# Nanobody substitutions against an HPr family phosphocarrier protein

The target is an HPr family phosphocarrier protein from Lentisphaerota.

Target sequence: MASSKVRVRNPKGIHVRPAGLIVSSIKDYEGKVEVVGREGKRASLQSVLSLLSLGLAEGDEVTVEVDGPDAEKVCEELSELFARHFDFPQQ

Starting nanobody, numbered sequentially along the chain: QVQLVESGGGLVQAGGSLRLSCAASGFTFSSHAMYWYRQAPGKEREWVAAIFQFLKLTEYADSVKGRFTISRDNAKNTVYLQMNSLKPEDTAVYYCYVYPGDEYWGQGTQVTVSA

Backbone model:
């Protein structure tokens, strides 16, 4: 089991498109991946709807938990996805 | 200091090919996913491709899938974007991106595809 904390940086949060990309990134991963959001709410990263239920917004802290092959390195790499910019709104 | 330096852009006719490179330094390259983004004049910057180190996966935007290939060489700290069957719609500045604790962008390389 590996765990890492990051802060969401995407201006529109983790909406359906970022959530879909994050879930897709683990489609072939042979392990269990969960995230913990505000107030300890948990979601499986194997479900877009589960991830969306956390309502992750810009500035929210998320904890990524991985249990499986290469768990520490995978956990770090997945945490970077939550900190990534997906949207670049025009002014 | 993290640095990303893109190269390989230029002018090419539709149907042609280009290979972009992004030389990376200032972080442990082999520990992070690498990304390509692009921005056409008057448009929002958009994601193009990703290559994951530990998930061993590549992903592409629908608009480039089947035409572009992302790859990396960890010995050279370099990520590549092979662009085939180029279209005028691919005209943009192409940026390399990484998040090794904070986000970093390259300065970009111009790709211009003429009809």
């Amino acid at each position: 089991m590996a765990s890492s904390k990051v802060r969401v940086r995407n201006p529109k949060g983790i909406h359906v498109r970022p959530a879909g990309l994050i879930v897709s990134s683990i489609k072939d991963y042979e392990g269990k991946v969960e995230v913990v959001g505000r107030e300890g709410k948990r979601a499986s990263l194997q479900s877009v709807l589960s991830l969306l239920s956390l309502g992750l917004a810009e500035g929210d802290e998320v904890t990524v938990e991985v249990d499986g092959p290469d768990a520490e390195k995978v956990c770090e790499e997945l945490s970077e996805l939550f900190a990534r910019h997906f949207d670049f709104p025009q002014q | 200091q993290v640095q990303l330096v893109e190269s390989g852009g230029g002018l090419v006719q539709a149907g042609g090919s280009l290979r972009l490179s992004c030389a990376a330094s200032g972080f442990t390259f082999s520990s992070h996913a690498m990304y390509w983004y692009r921005q056409a004049p008057g448009k929002e910057r958009e994601w193009v491709a990703a290559i994951f180190q530990f998930l061993k996966l590549t992903e592409y935007a629908d608009s480039v899938k089947g035409r572009f290939t992302i790859s990396r060489d960890n010995a050279k700290n370099t990520v590549y974007l092979q662009m085939n069957s180029l279209k005028p719609e691919d005209t943009a500045v192409y940026y390399c991106y990484v998040y090794p604790g904070d986000e970093y962008w390259g300065q970009g390389t111009q790709v211009t595809v003429s009809a």

All structures and binding effects here are computed predictions, and none comes from an experiment.

## L55A

What happens when Leu55 in the binder's CDR2 shrinks to alanine? Computed binding goes down. The leucine lies against the target's Ser25, Tyr29, Val74 and Leu78, while the mutant cannot be placed reliably. A methyl group is probably too small for this largely hydrophobic patch.

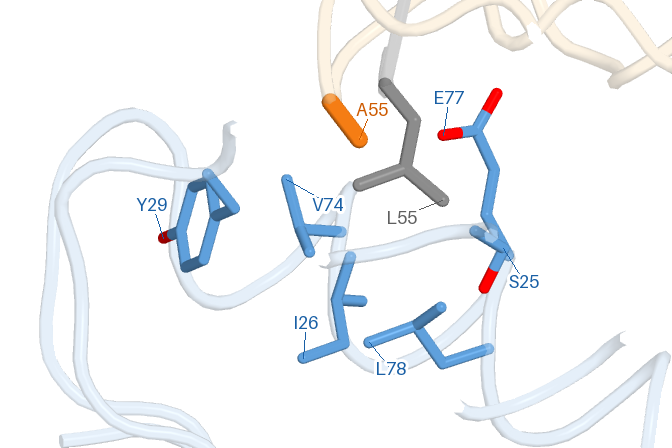
L55A beside target Ser25, Tyr29, Val74 and Leu78, with the old side chain gray, the new one orange and target residues blue. Each close-up shows one of several predicted models, with close polar atoms joined by dashes; the text goes by what most predictions agree on, which may be fewer bonds.

## Y99I

How does isoleucine compare with Tyr99 in CDR3? Computed binding goes up, and this mutant becomes the parent. Tyrosine hydrogen-bonds to target Arg9 and touches Glu80 and Ala83; isoleucine rests on Ala83 and Arg84. Binder Tyr97 also gains a hydrogen bond to the target's His85 backbone, so the benefit may be partly indirect.

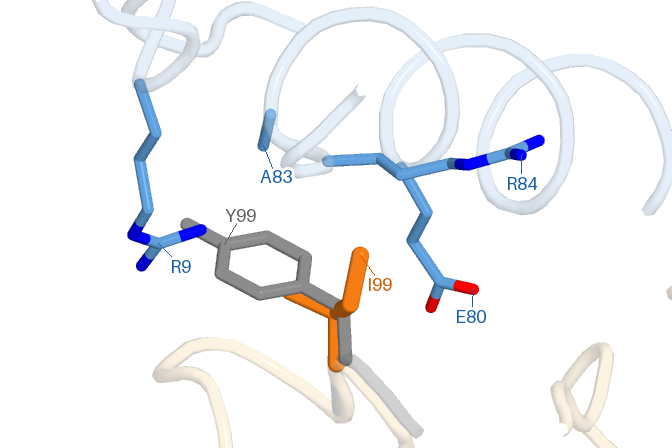
Y99I with target Arg9, Glu80, Ala83 and Arg84.

## Y35A + L55R

Suppose CDR1's Tyr35 becomes alanine and Leu55 becomes arginine? Computed binding goes down sharply, and no dependable pose emerges. In the parent, Tyr35 meets target Arg84, and Leu55 meets Ser25 and Leu78. Removing the ring or bringing a charge into a hydrophobic patch could each be responsible.

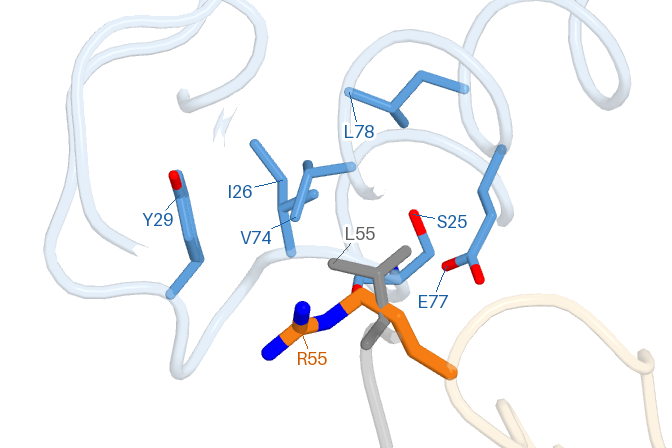
L55R with target Ser25, Ile26, Tyr29, Val74 and Leu78.

## Y97E + D102A

What comes of glutamate at 97 and alanine at 102, both in CDR3? The result is a large drop in computed binding. Tyr97's hydrogen bond to the target's His85 backbone disappears, as does Asp102's salt bridge with target Arg9. The new glutamate only grazes target Arg84, so their opposite charges apparently offer little compensation.

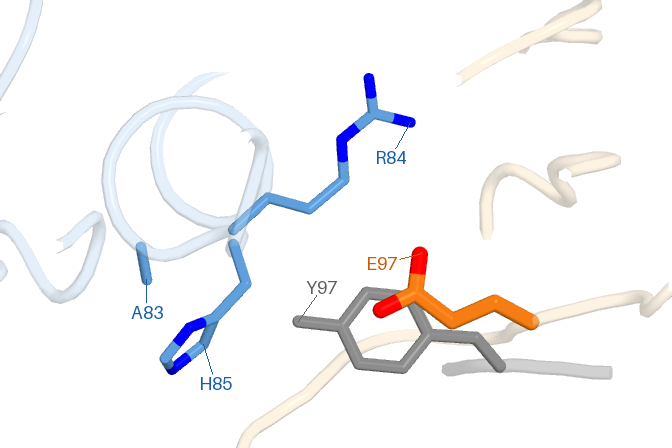
Y97E with target Ala83, Arg84 and His85.

## F52E + L57F

What if CDR2 trades Phe52 for glutamate and Leu57 for phenylalanine? Computed binding goes far down, leaving the pose uncertain. The parent's Phe52 lies against target Glu77 and Leu81, and its Leu57 against Ser25. An acid at 52 could repel Glu77, though the added ring at 57 may also contribute.

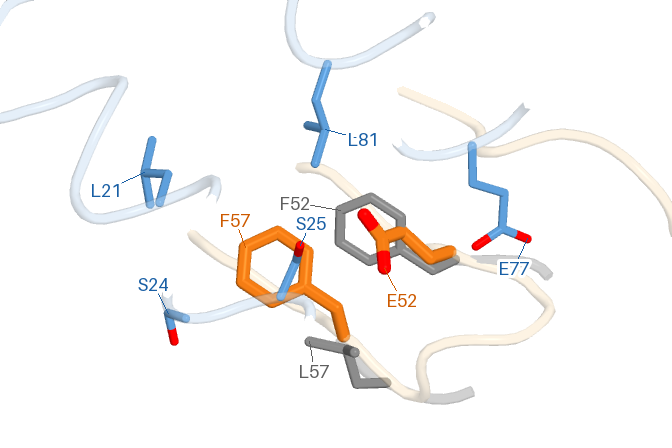
F52E + L57F with target Ser25, Glu77 and Leu81.

## L57K

And lysine at 57, on its own? Up goes computed binding, giving a new parent. Lysine keeps leucine's contact with target Ser25 and adds a hydrogen bond to the Ser24 backbone. A long chain with a charged tip seems to suit this polar stretch of the target.

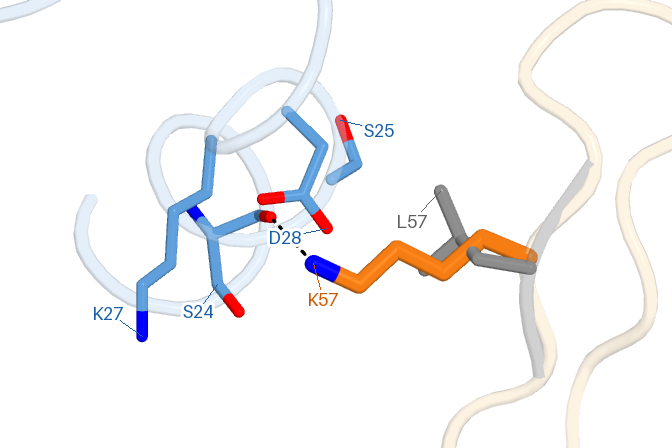
L57K with target Ser24, Ser25, Lys27 and Asp28.

## F54Y

Does a hydroxyl on CDR2's Phe54 matter? Computed binding stays about level, and the parent is retained. Either ring rests against target Lys73, Val74 and Glu77, with the binder backbone hydrogen-bonding to Glu77. The hydroxyl finds no partner of its own.

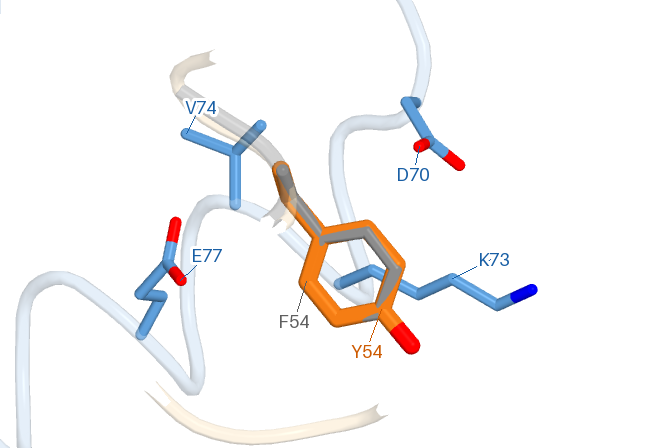
F54Y with target Lys73, Val74 and Glu77.

## F52W + L55F

How do larger side chains fare at 52 and 55? They send computed binding steeply down. Tryptophan keeps Phe52's contacts with target Ser25, Glu77 and Leu81. Phenylalanine at 55 holds on to target Ile26 and Val74 but loses Ser25, Tyr29 and Leu78. That suggests a poorer fit at 55, although neither substitution is tested alone.

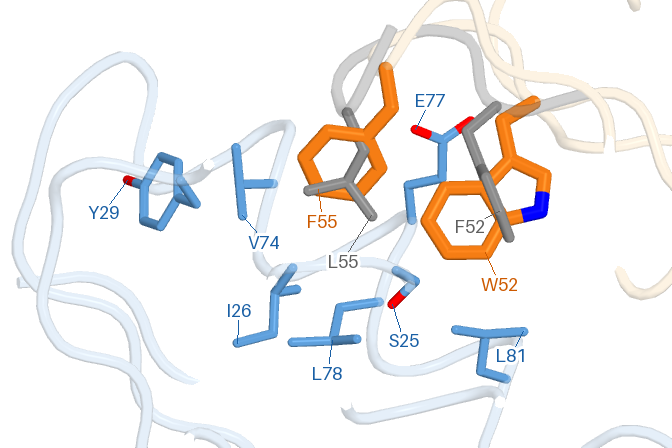
F52W + L55F with target Ser25, Ile26, Tyr29, Leu78 and Leu81.

## F52V

What about a smaller hydrophobic residue, valine, at 52? Computed binding goes down a long way. Valine still reaches target Glu77 but loses Ser25 and Leu81. It seems too short to cover the surface that the phenyl ring spans.

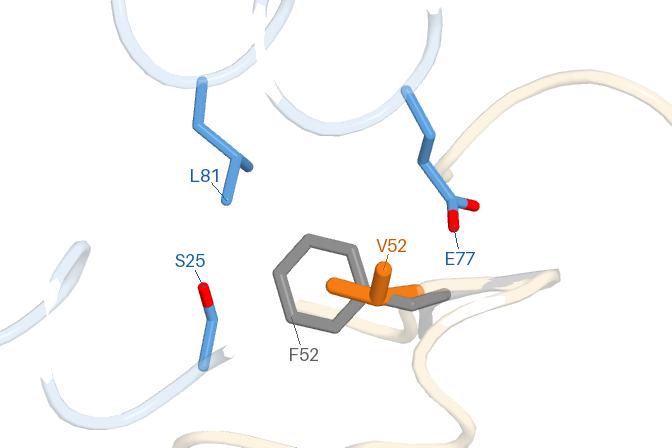
F52V with target Ser25, Glu77 and Leu81.

## I99Y + D102G

What follows when tyrosine returns to 99 and Asp102 becomes glycine? Computed binding goes up, and both substitutions pass into the parent. Tyr99 keeps isoleucine's contact with target Arg84, adds Glu80 and Ala83, and hydrogen-bonds to Arg9. Gly102 gives up the salt bridge to Arg9, which is therefore dispensable here. Since isoleucine earlier outdid tyrosine, the value of position 99 may depend on its neighbors.

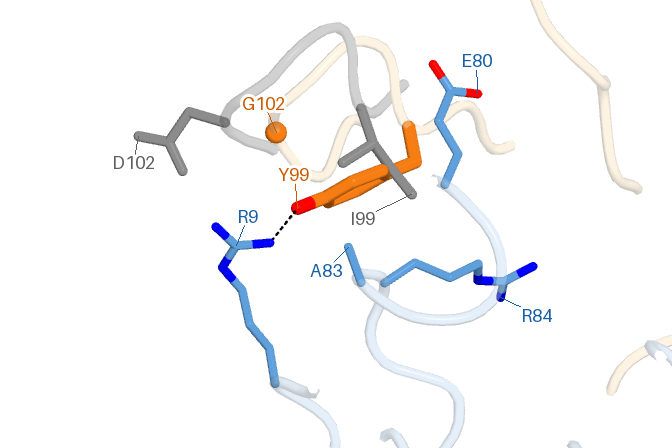
I99Y + D102G with target Arg9, Glu80, Ala83 and Arg84.

## H32Y + K57L

Where do tyrosine at CDR1 position 32 and a return to Leu57 lead? Computed binding goes down heavily, with no trustworthy pose. In the parent, His32 hydrogen-bonds to target Glu80, and Lys57 now forms a salt bridge with target Asp28. Leucine cannot make that bridge, but earlier designs docked with Leu57, so the bulkier residue at 32 probably shares the blame.

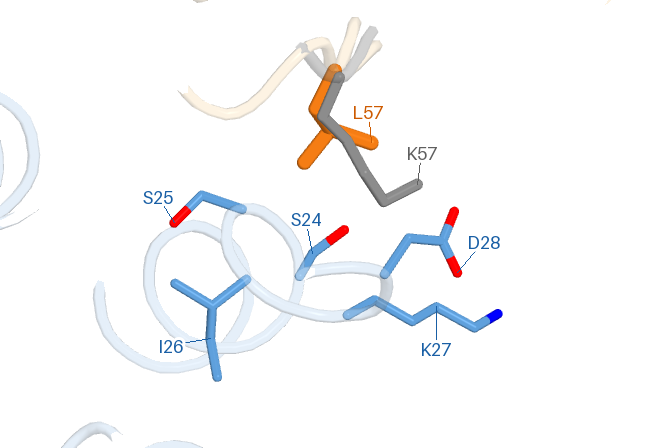
K57L with target Ser24, Ser25 and Asp28.

## K57G + E59Q

What is the effect of glycine at 57 with glutamine at 59, also in CDR2? Computed binding goes down. Like Glu59, glutamine touches target Leu21 and hydrogen-bonds to Ser24, and it adds a bond to the Leu21 backbone. Glycine forfeits the contact with target Ser25 and the bridge to Asp28, which looks the likelier cost.

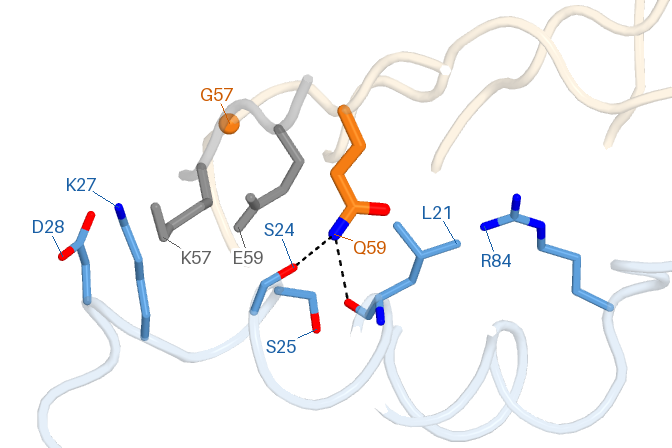
K57G + E59Q with target Leu21, Ser24, Ser25 and Asp28.

## Y97V + E103L

How does CDR3 respond to valine at 97 and leucine at 103? Computed binding goes down markedly. Tyr97 hydrogen-bonds to target Arg84 and leans on Phe88, whereas valine makes no lasting contact. Leucine still touches target His85 but cannot form Glu103's hydrogen bonds to it. Either loss could matter.

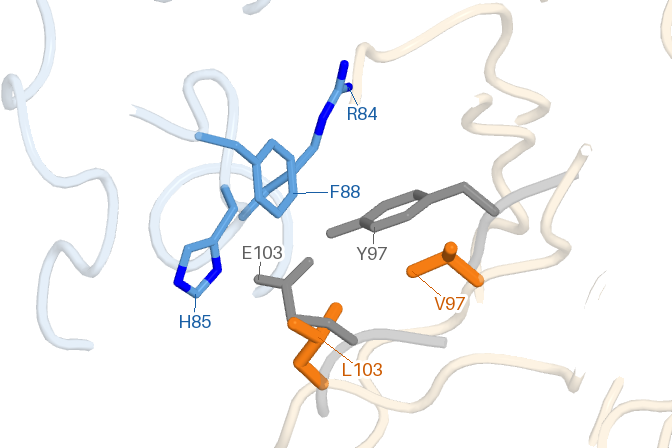
Y97V + E103L with target Arg84, His85 and Phe88.

## F54Y + E59D

What if Tyr54 is paired with aspartate at 59? Computed binding goes well down. Tyr54 again preserves the phenylalanine's contacts, and it was neutral in an earlier parent, so suspicion falls on Asp59. The shorter acid keeps the hydrogen bond to target Ser24 but no longer nestles against Leu21 and Ser24.

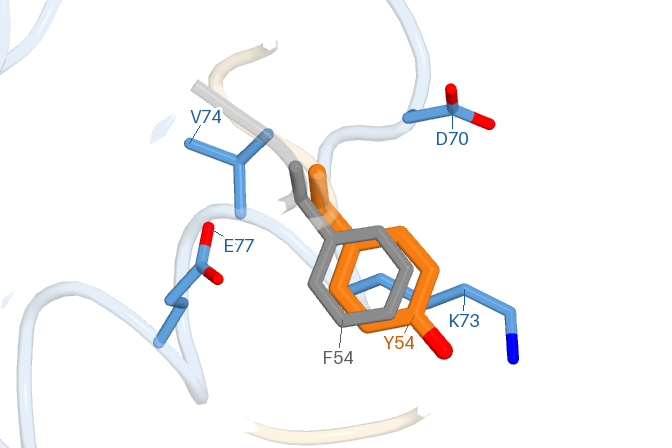
F54Y with target Lys73, Val74 and Glu77.

## E59I + E103S

Now what if Glu59 becomes isoleucine and Glu103 becomes serine? Computed binding goes up, making this mutant the parent. Isoleucine sits against target Leu21 and Ser24 without glutamate's hydrogen bond, suggesting that nonpolar contact is enough there. Serine still hydrogen-bonds to target His85, and binder Tyr99 gains a bond to the target's Ala83 backbone. Credit cannot be assigned to either substitution alone.

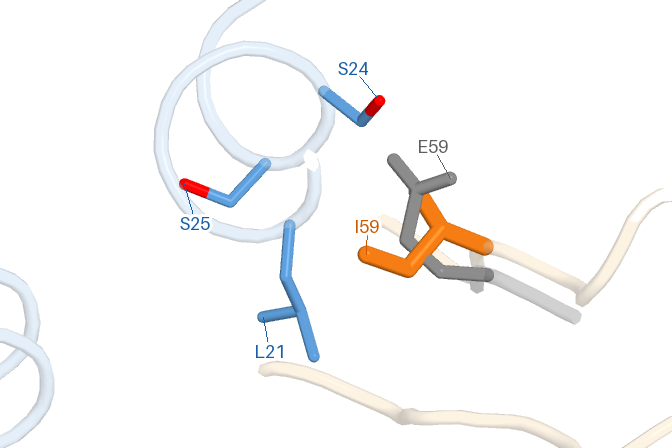
E59I with target Leu21, Ser24 and Ser25.

## F52H

How does histidine's ring compare with that of Phe52? Computed binding goes down substantially. Histidine keeps the contacts with target Ser25, Glu77 and Leu81 and adds a hydrogen bond to Ser25, so these contacts do not explain the drop. Burying a polar ring beside Leu81 may cost more than that bond repays.

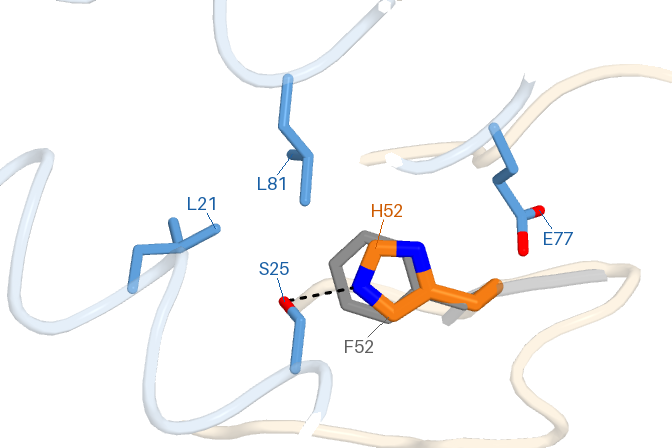
F52H with target Ser25, Glu77 and Leu81.

## I59V + Y97R

What do valine at 59 and arginine at 97 do together? They bring computed binding far down, and the pose shifts. Valine keeps target Leu21 but loses Ser24. Arginine retains none of Tyr97's contacts with target Arg84, His85 and Phe88, perhaps because Arg84 repels it. Binder Tyr37 also lets go of Arg84 and Phe88.

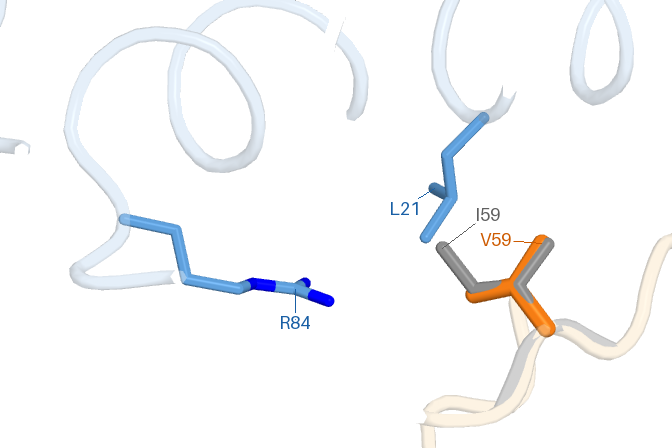
I59V with target Leu21 and Arg84, the old binder laid onto the new pose.

## F54W + Y99G

Suppose Phe54 grows to tryptophan while Tyr99 becomes glycine? Down goes computed binding, by a wide margin. Tryptophan preserves the contacts with target Lys73, Val74 and Glu77. Glycine merely brushes target Glu80, losing Tyr99's hold on Ala83 and Arg84, so the missing side chain is the more plausible cause.

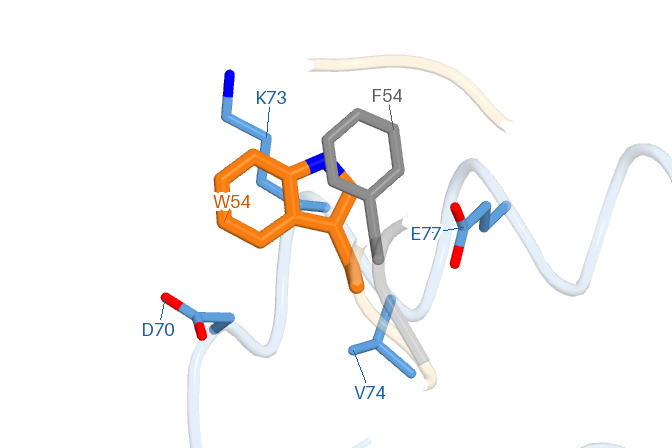
F54W with target Lys73, Val74 and Glu77.

## Y99L

What does leucine do at 99? Computed binding goes down sharply. Leucine touches target Glu80, Ala83 and Arg84 but lacks tyrosine's hydrogen bond to the Ala83 backbone. Nearby, binder Tyr97 loses target Arg84 and Phe88, and binder Ser103 loses its bond to His85. Tyr99 seems to support this version of the loop, although isoleucine served well in the earlier one.

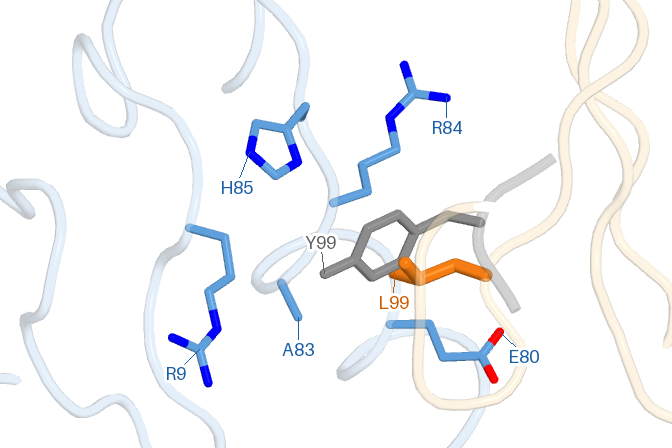
Y99L with target Glu80, Ala83, Arg84 and His85.

## What this target favors

The best design carries L57K + E59I + D102G + E103S. Its computed binding is far above that of the starting nanobody, and its interface is predicted with confidence.

Final sequence: QVQLVESGGGLVQAGGSLRLSCAASGFTFSSHAMYWYRQAPGKEREWVAAIFQFLKKTIYADSVKGRFTISRDNAKNTVYLQMNSLKPEDTAVYYCYVYPGGSYWGQGTQVTVSA

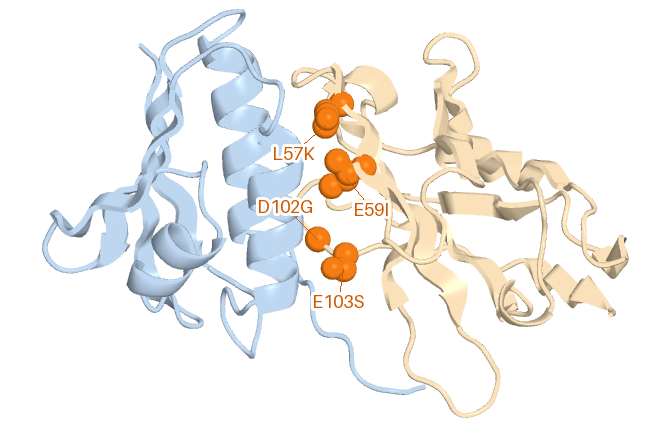
The final complex, with the target pale blue, the binder pale orange and side chains that differ from the start as orange spheres.

Against the target's helices, the predictions favor a closely fitted, mostly hydrophobic CDR2. They prefer phenylalanine at 52, over target Leu81, and leucine at 55, among target Ile26, Tyr29, Val74 and Leu78. Position 54 accepts phenylalanine or tyrosine, with the binder backbone from 53 to 55 hydrogen-bonding to target Glu77. Lysine suits 57, beside target Asp28, and isoleucine at 59, against target Leu21, is favored in combination with Ser103.

Along the target's loop, the predictions favor binder Tyr97 against Arg84, His85 and Phe88, and Tyr99 against Ala83 and Arg84 once 102 is glycine. Position 103 keeps a hydrogen bond to His85, for which serine suffices. Binder His32 bonds to target Glu80, while binder Tyr35, Tyr37, Trp47 and Trp105 complete the interface, though none of these is tested alone.

The predictions argue against smaller or more polar residues at 52, alanine at 55 and leucine at 99 in the final loop. With less certainty, because the evidence comes from paired substitutions, they also disfavor bulk or charge at 55, aspartate at 59 and replacing Tyr97. An extra hydrogen bond does not by itself make up for a side chain that suits its surroundings poorly.